Designing a minibinder against Orf147a

The target is the Orf147a protein from Solanum, and the sequence used here may be one domain of it. The site is mostly helical, with loops along part of it, and mixes aromatic and aliphatic side chains with basic and polar ones. Nothing here comes from a binding measurement: structures and outcomes alike are computed predictions.

Target sequence: MRGDREKVEWRKLIWSNYGAPKWLFILYLALNRRLSTKDRMAKWGVTSNLTCPLCQVEDEDIDHLFFACMFTAGIWKKLLAWQGIQRTGGKWHEEVQWVTTHMKSNTSKANVYRMVMAGTIYHVWIERNNRIFQFKQRNEEFMIRHIIRDVHGRGTHYGKIGNRLQELNVYP

Starting binder, 81 residues: NELEEVLEEALEFIKDPEDKELFKMFAKYFIKKGMPESLIKKLKKLISKIEEVEDDEDIEKVEAEFGMDPDFYKKLIKFLQ

A model of the two together, with the target as the first chain:
């Protein structure tokens, strides 16, 4: 069982987050490693196909989806750059450690980061499931623009985040 | 209503106080959005099976059973969009 301090730290990603409830629900499942990724589905006997539907190259687990996968890494890197953050995403535990270390404060920058992270995880999970069950797919650029639009649409209801998002309204 | 009763039953299985409060937040959202009856029925079945379980290993078996139900998962994903 993890120590109480670690649970308190990542639970703040949910409590101190302006993301939509549905974004935060998926983020909560990801933090608990309870998303139904293909590695888990294979252990249940539901599928023998482990191939990630987003990249179609590597096997899917949560570390792959967030954010070792070339498709999701591309999305995440551009969303980080949009925020003025020059980093490449890593595996899930690395991403959780990074955000809880560097973006736990109540500044507008940290709040936008956590909100964008939640929105990204939600939209990646929805796209992954749409490709498996609905045979619909959207490309990386569509995903990035959709995530930014959703963040802006929601963020305008929160004064300090809205001001920060106005500073970030340029996405090439 | 029936969704509220199902979610209150689910809440009883959450022991950590912070997880309980998070669940209440999510439950409020699910109630306000309005969950389709067919999904509510599947949630009731899930909660009923969890009530029969006494340890964490058996909870994973219940999850596996519902992971084997692609109709449940499709409905849940559609609801969350």
């Amino acid at each position: 069982m993890r120590g109480d301090r670690e649970k308190v730290e990542w639970r703040k990603l949910i409590w101190s987050n302006y993301g939509a409830p549905k974004w935060l629900f998926i983020l909560y499942l990801a933090l608990n490693r309870r998303l139904s990724t293909k590695d888990r589905m294979a252990k249940w006997g539901v599928t023998s196909n482990l191939t990630c539907p987003l990249c179609q190259v590597e096997d899917e687990d949560i570390d792959h989806l967030f954010f070792a996968c070339m498709f999701t890494a591309g999305i995440w890197k551009k969303l980080l750059a949009w925020q003025g953050i020059q980093r490449t995403g890593g595996k899930w535990h690395e991403e959780v450690q990074w955000v809880t270390t560097h973006m736990k404060s109540n500044t507008s920058k940290a709040n936008v980061y956590r909100m964008v992270m939640a929105g990204t995880i939600y939209h990646v999970w929805i796209e992954r499931n749409n490709r498996i069950f609905q045979f619909k797919q959207r490309n990386e650029e569509f995903m990035i623009r959709h995530i930014i639009r959703d963040v802006h649409g929601r963020g305008t209801h929160y004064g300090k985040i809205g001001n920060r998002l106005q500073e970030l309204n340029v996405y090439p | 209503n029936e969704l509220e009763e199902v979610l209150e039953e689910a809440l009883e299985f959450i022991k950590d106080p912070e997880d309980k409060e998070l669940f209440k937040m999510f439950a409020k959202y699910f109630i306000k959005k309005g969950m389709p009856e067919s999904l509510i029925k599947k949630l009731k079945k899930l909660i009923s099976k969890i009530e029969e379980v006494e340890d964490d290993e058996d909870i994973e078996k219940v999850e596996a059973e519902f992971g084997m139900d692609p109709d449940f998962y499709k409905k849940l994903i559609k609801f969350l969009q």

The binder meets the target through helices 2, 4 and 5 and nearby loop residues. Each step edits the incumbent, the best design so far, and is compared with it.

Step 1 is E63V. In binder helix 4, E63 forms salt bridges with the target's R34 and R40. The variant ranks far worse, and the model cannot place it with confidence. Valine has no charge to offer these arginines, which probably explains the loss.

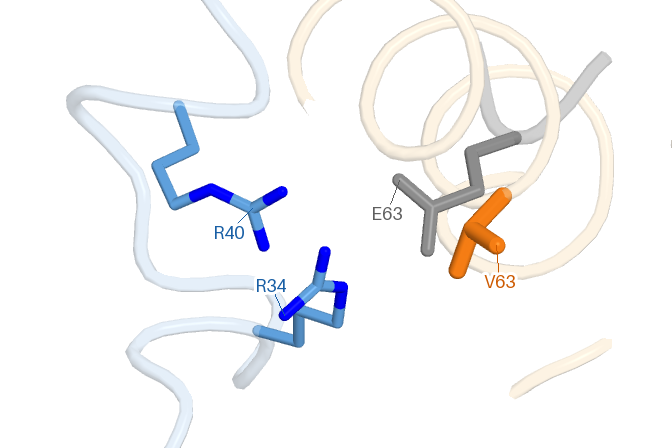
E63V near target R34 and R40, with the old side chain gray, the new one orange and target residues blue. Throughout, dashed lines are the polar contacts of just the one model drawn; only those that persist from model to model count as bonds in the text.

Step 2 combines D19N, E21P and F26W in helix 2. D19 pairs with target R11 and hydrogen-bonds to Y28, E21 rests on W15, and F26 lies against L24, F25 and Y28. The predicted effect is strongly negative, with no reliable pose. Lost charge, a proline in a helix and a larger ring are all plausible causes.

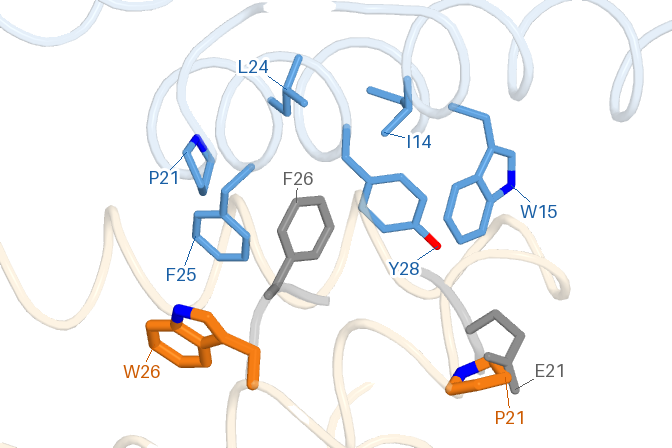
F26W and E21P on the incumbent's pose, near target W15, L24, F25 and Y28.

Step 3 makes E21D, M68R and I77R, at residues that touch target W15, V46 and N129, respectively. The set is predicted to be highly deleterious, and its placement is uncertain. Added arginines may suit this rather basic site poorly, though no edit is isolated.

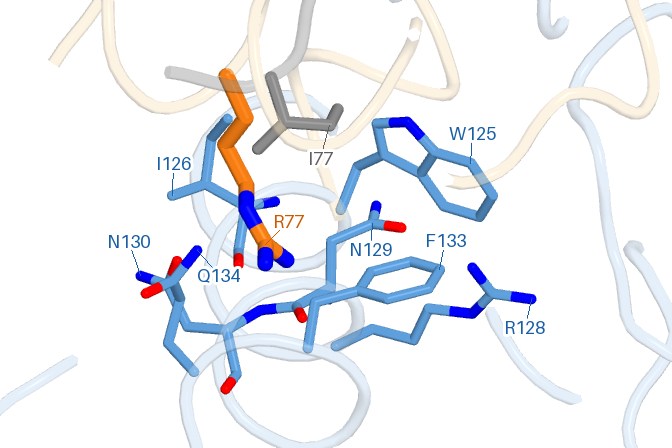
I77R on the incumbent's pose, near target I126, N129, N130 and F133.

Step 4 brings D16V, E18D and Q81N. D16 and E18 both form salt bridges with target R11, while the terminal Q81 touches I126 and hydrogen-bonds to K22 through its backbone. By the model, this variant is much less likely to bind, and no dependable complex emerges. Removing one acid and shortening another could loosen the hold on R11.

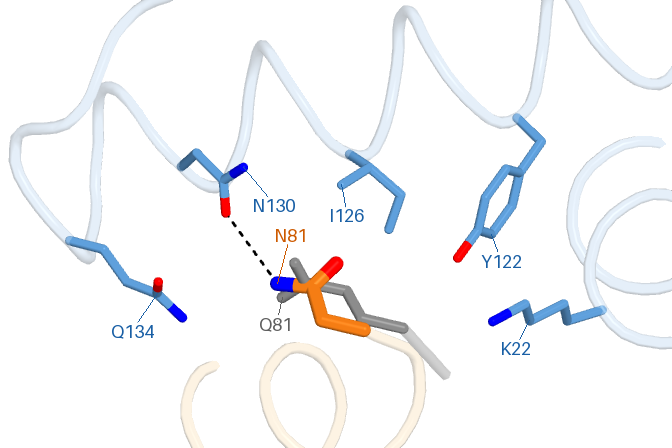
Q81N near target K22, Y122, I126 and N130.

Step 5 is L22F, in helix 2, where leucine nestles against the target's I14, W15 and Y28. It ranks far worse. Phenylalanine keeps the position hydrophobic, and without a trustworthy pose the contacts offer no explanation.

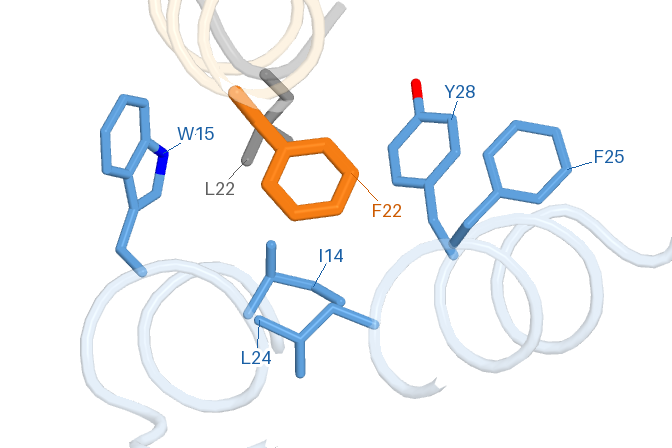
L22F near target I14, W15 and Y28.

Step 6 joins Y29K, A64L and I77S. Y29 lies on target P21 and K22, A64 on W44, and I77 on N129. Together they are predicted to weaken binding sharply, leaving the pose unresolved. Lysine might be repelled by K22, or leucine might crowd W44.

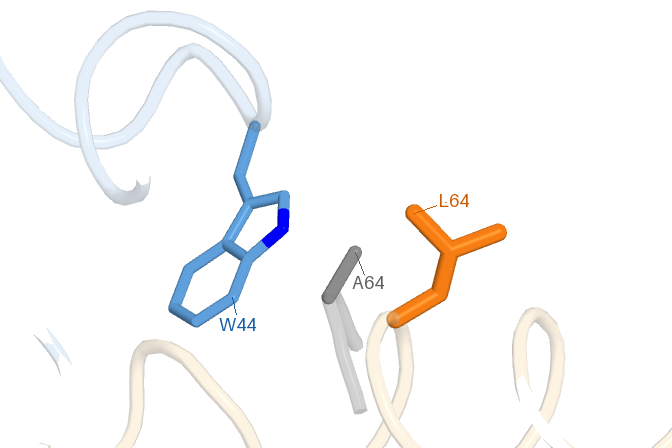
A64L on the incumbent's pose, beside target W44.

Step 7 makes E63L, A64E and K74Y, replacing the acid that pairs with target R34 and R40, the alanine against W44 and a lysine touching F133. The predicted effect is large and negative, with no convincing arrangement of the chains. Losing E63 may be enough, as in step 1, even with a new acid next door.

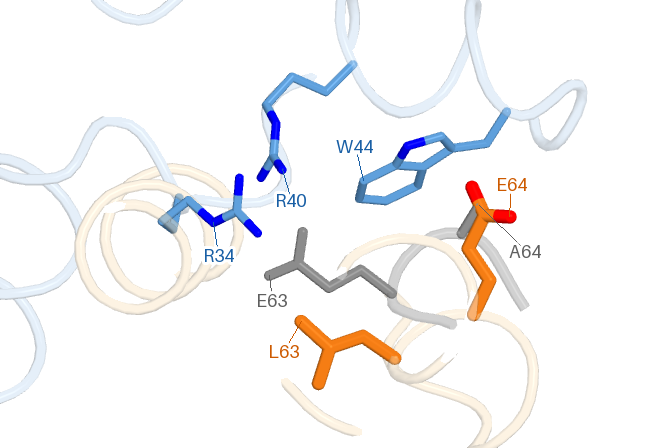
E63L and A64E on the incumbent's pose, near target R34, R40 and W44.

Step 8 is Q81R, at the terminal residue that meets target K22 and I126. The design ranks much worse and cannot be placed reliably. Arginine could retain the backbone hydrogen bond, so its bulk or its charge near K22 is the likelier problem.

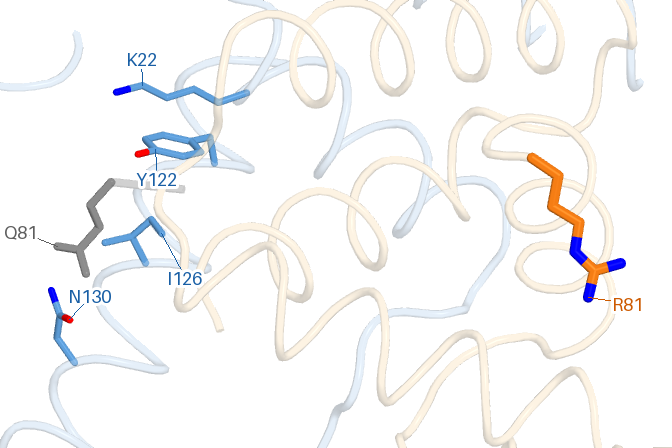
Q81R on the incumbent's pose, near target K22, Y122, I126 and N130.

Step 9 is A64D, at the helix 4 alanine touching target W44. This edit is predicted to be strongly deleterious, and the pose is indeterminate. A carboxylate pressed against a tryptophan face would give up water for little return.

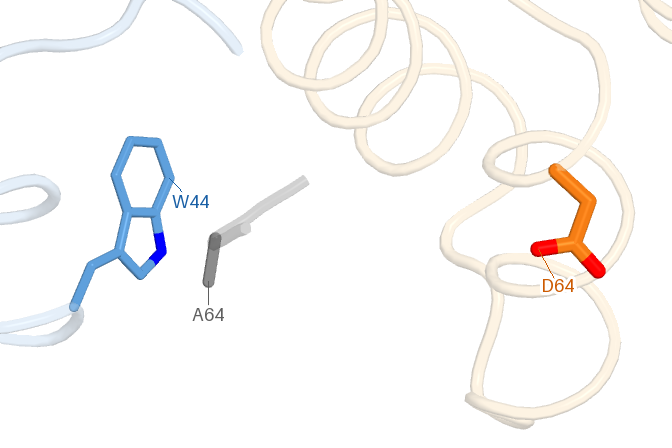
A64D on the incumbent's pose, beside target W44.

Step 10 is P70L, in helix 5, where proline only grazes target F133. The variant is far less likely to bind, by the model, and has no credible pose. So faint a contact does not explain this; the proline may help shape the binder itself.

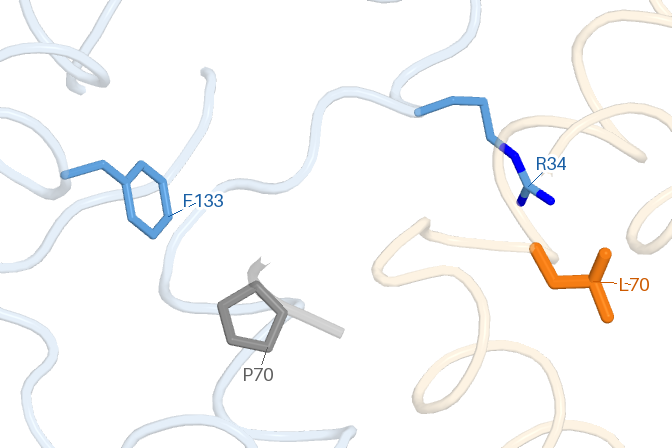
P70L on the incumbent's pose, near target R34 and F133.

Step 11 combines D19E, A64L and Y73V. D19 engages target R11 and Y28, and A64 touches W44. Y73, in helix 5, contacts S36, W125 and F133, with a hydrogen bond to W125. The combination ranks far worse, with its position on the target uncertain. A64L is shared with step 6, which makes crowding a suspect without proving it.

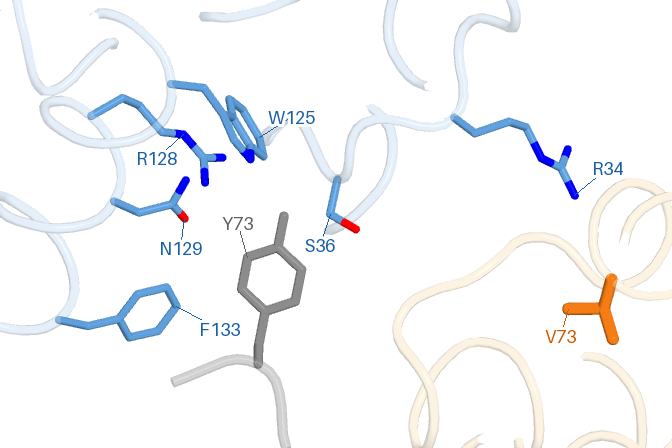
Y73V on the incumbent's pose, near target S36, W125 and F133.

Step 12 makes L22F, K75E and I77N. L22 sits against target I14, W15 and Y28, K75 has no lasting target contact, and I77 rests on N129. The predicted effect is positive, and the design becomes the incumbent with all three edits.

F22 keeps the leucine's partners and also reaches target R11, while the binder's E18 gains packing on W15. N77 still touches N129 and now hydrogen-bonds to it and to N130, so an amide seems well matched to this polar patch. E75 stays out of steady contact, though its charge may suit the basic target. No single edit can take the credit. Since L22F alone ranks far worse, its effect evidently depends on the edits that accompany it.

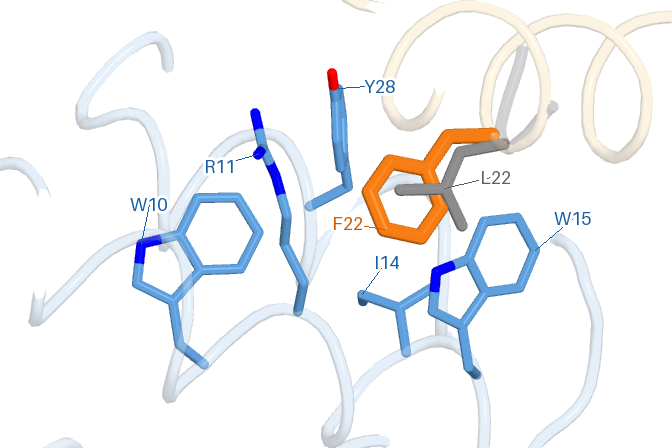
L22F near target R11, I14, W15 and Y28.

Step 13 is M68D, at the helix 4 methionine lying on target V46. It ranks worse, so methionine stays. D68 still touches V46, but a short, charged side chain is probably a poor partner for valine. The binder's E63 also stops packing against R34.

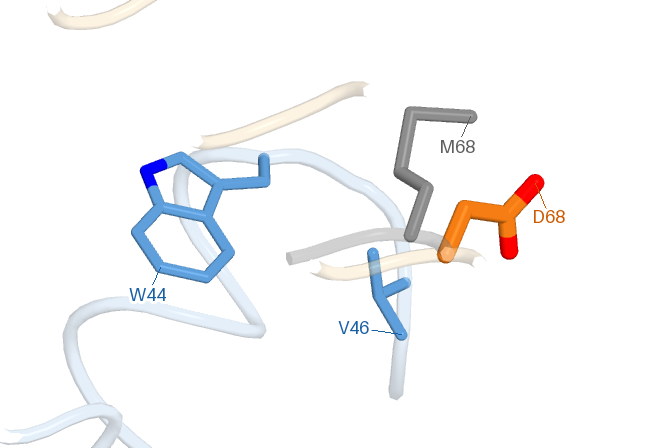
M68D near target W44 and V46.

Step 14 applies E63V to the new incumbent, whose E63 lies along target R34 and forms salt bridges with it and R40. The edit is predicted to weaken binding greatly and is dropped. V63 makes no stable contact, and the whole binder shifts. Its D16 switches from target R11 to K7, E18 loses packing on R11 and a hydrogen bond to W15 while meeting K7, and F22 picks up F25. These distant changes suggest that E63 helps fix the binder's overall position.

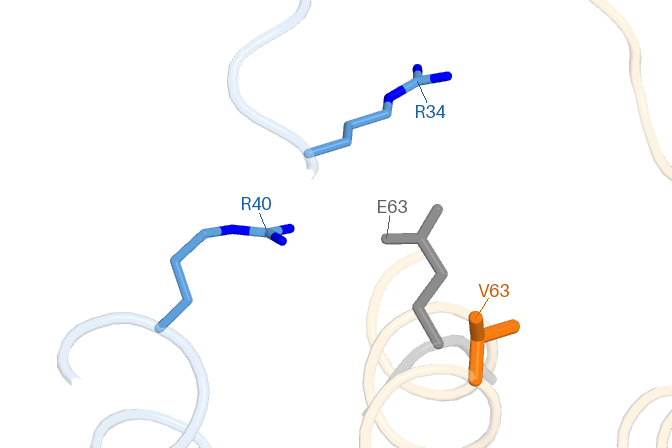
E63V near target R34 and R40.

Step 15 is Y73Q. In the incumbent, Y73 packs against target S36 and F133 and hydrogen-bonds to S36. The edit is predicted to be beneficial and is kept. Q73 retains only the contact with F133. Elsewhere, the binder's M68 gains target M41, while E63 loses its packing on R34 but keeps its salt bridges. A slimmer side chain may let helix 4 settle differently, though the contacts alone do not explain the gain.

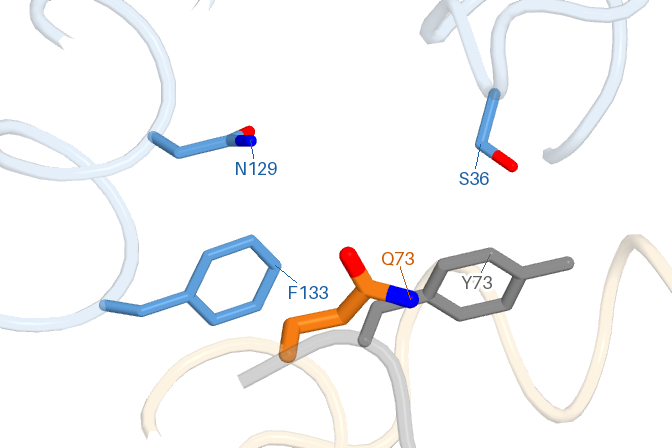
Y73Q near target S36, N129 and F133.

The best design carries L22F, Y73Q, K75E and I77N. It ranks far better than the start, and its predicted interface is confident.

Final sequence: NELEEVLEEALEFIKDPEDKEFFKMFAKYFIKKGMPESLIKKLKKLISKIEEVEDDEDIEKVEAEFGMDPDFQKELNKFLQ

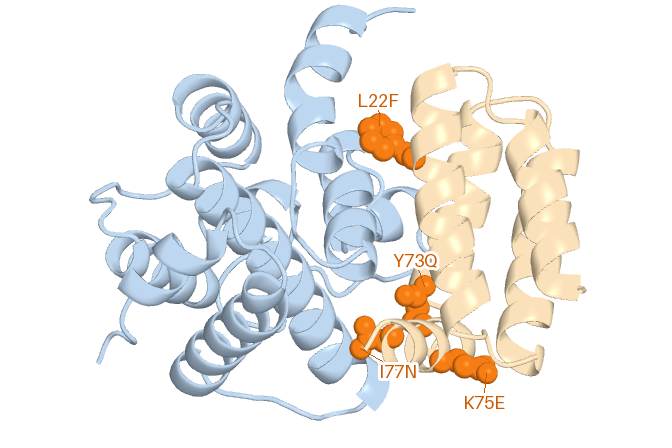
The whole final complex, with the target pale blue, the binder pale orange and side chains that differ from the start as orange spheres.

The predictions favor acids facing the target's basic residues. The clearest case is E63 against R34 and R40. The final model also pairs D16, E18 and D19 with target R11, and E60 with K43. Between these charged patches, the binder's F22, M25, F26, Y29, F30 and L80 cover the largely hydrophobic surface around target W15, P21, F25 and Y28. Small A64 and nonpolar M68 suit target M41, W44 and V46. Toward the C-terminus, the favored design uses amides: Q73 on target F133, N77 at N129 and N130, and Q81 at I126 and N130.

The predictions argue against a hydrophobic residue at binder position 63, aspartate at 64 or 68, leucine at 70 and arginine at 81. Phenylalanine at 22 is supported only alongside E75 and N77.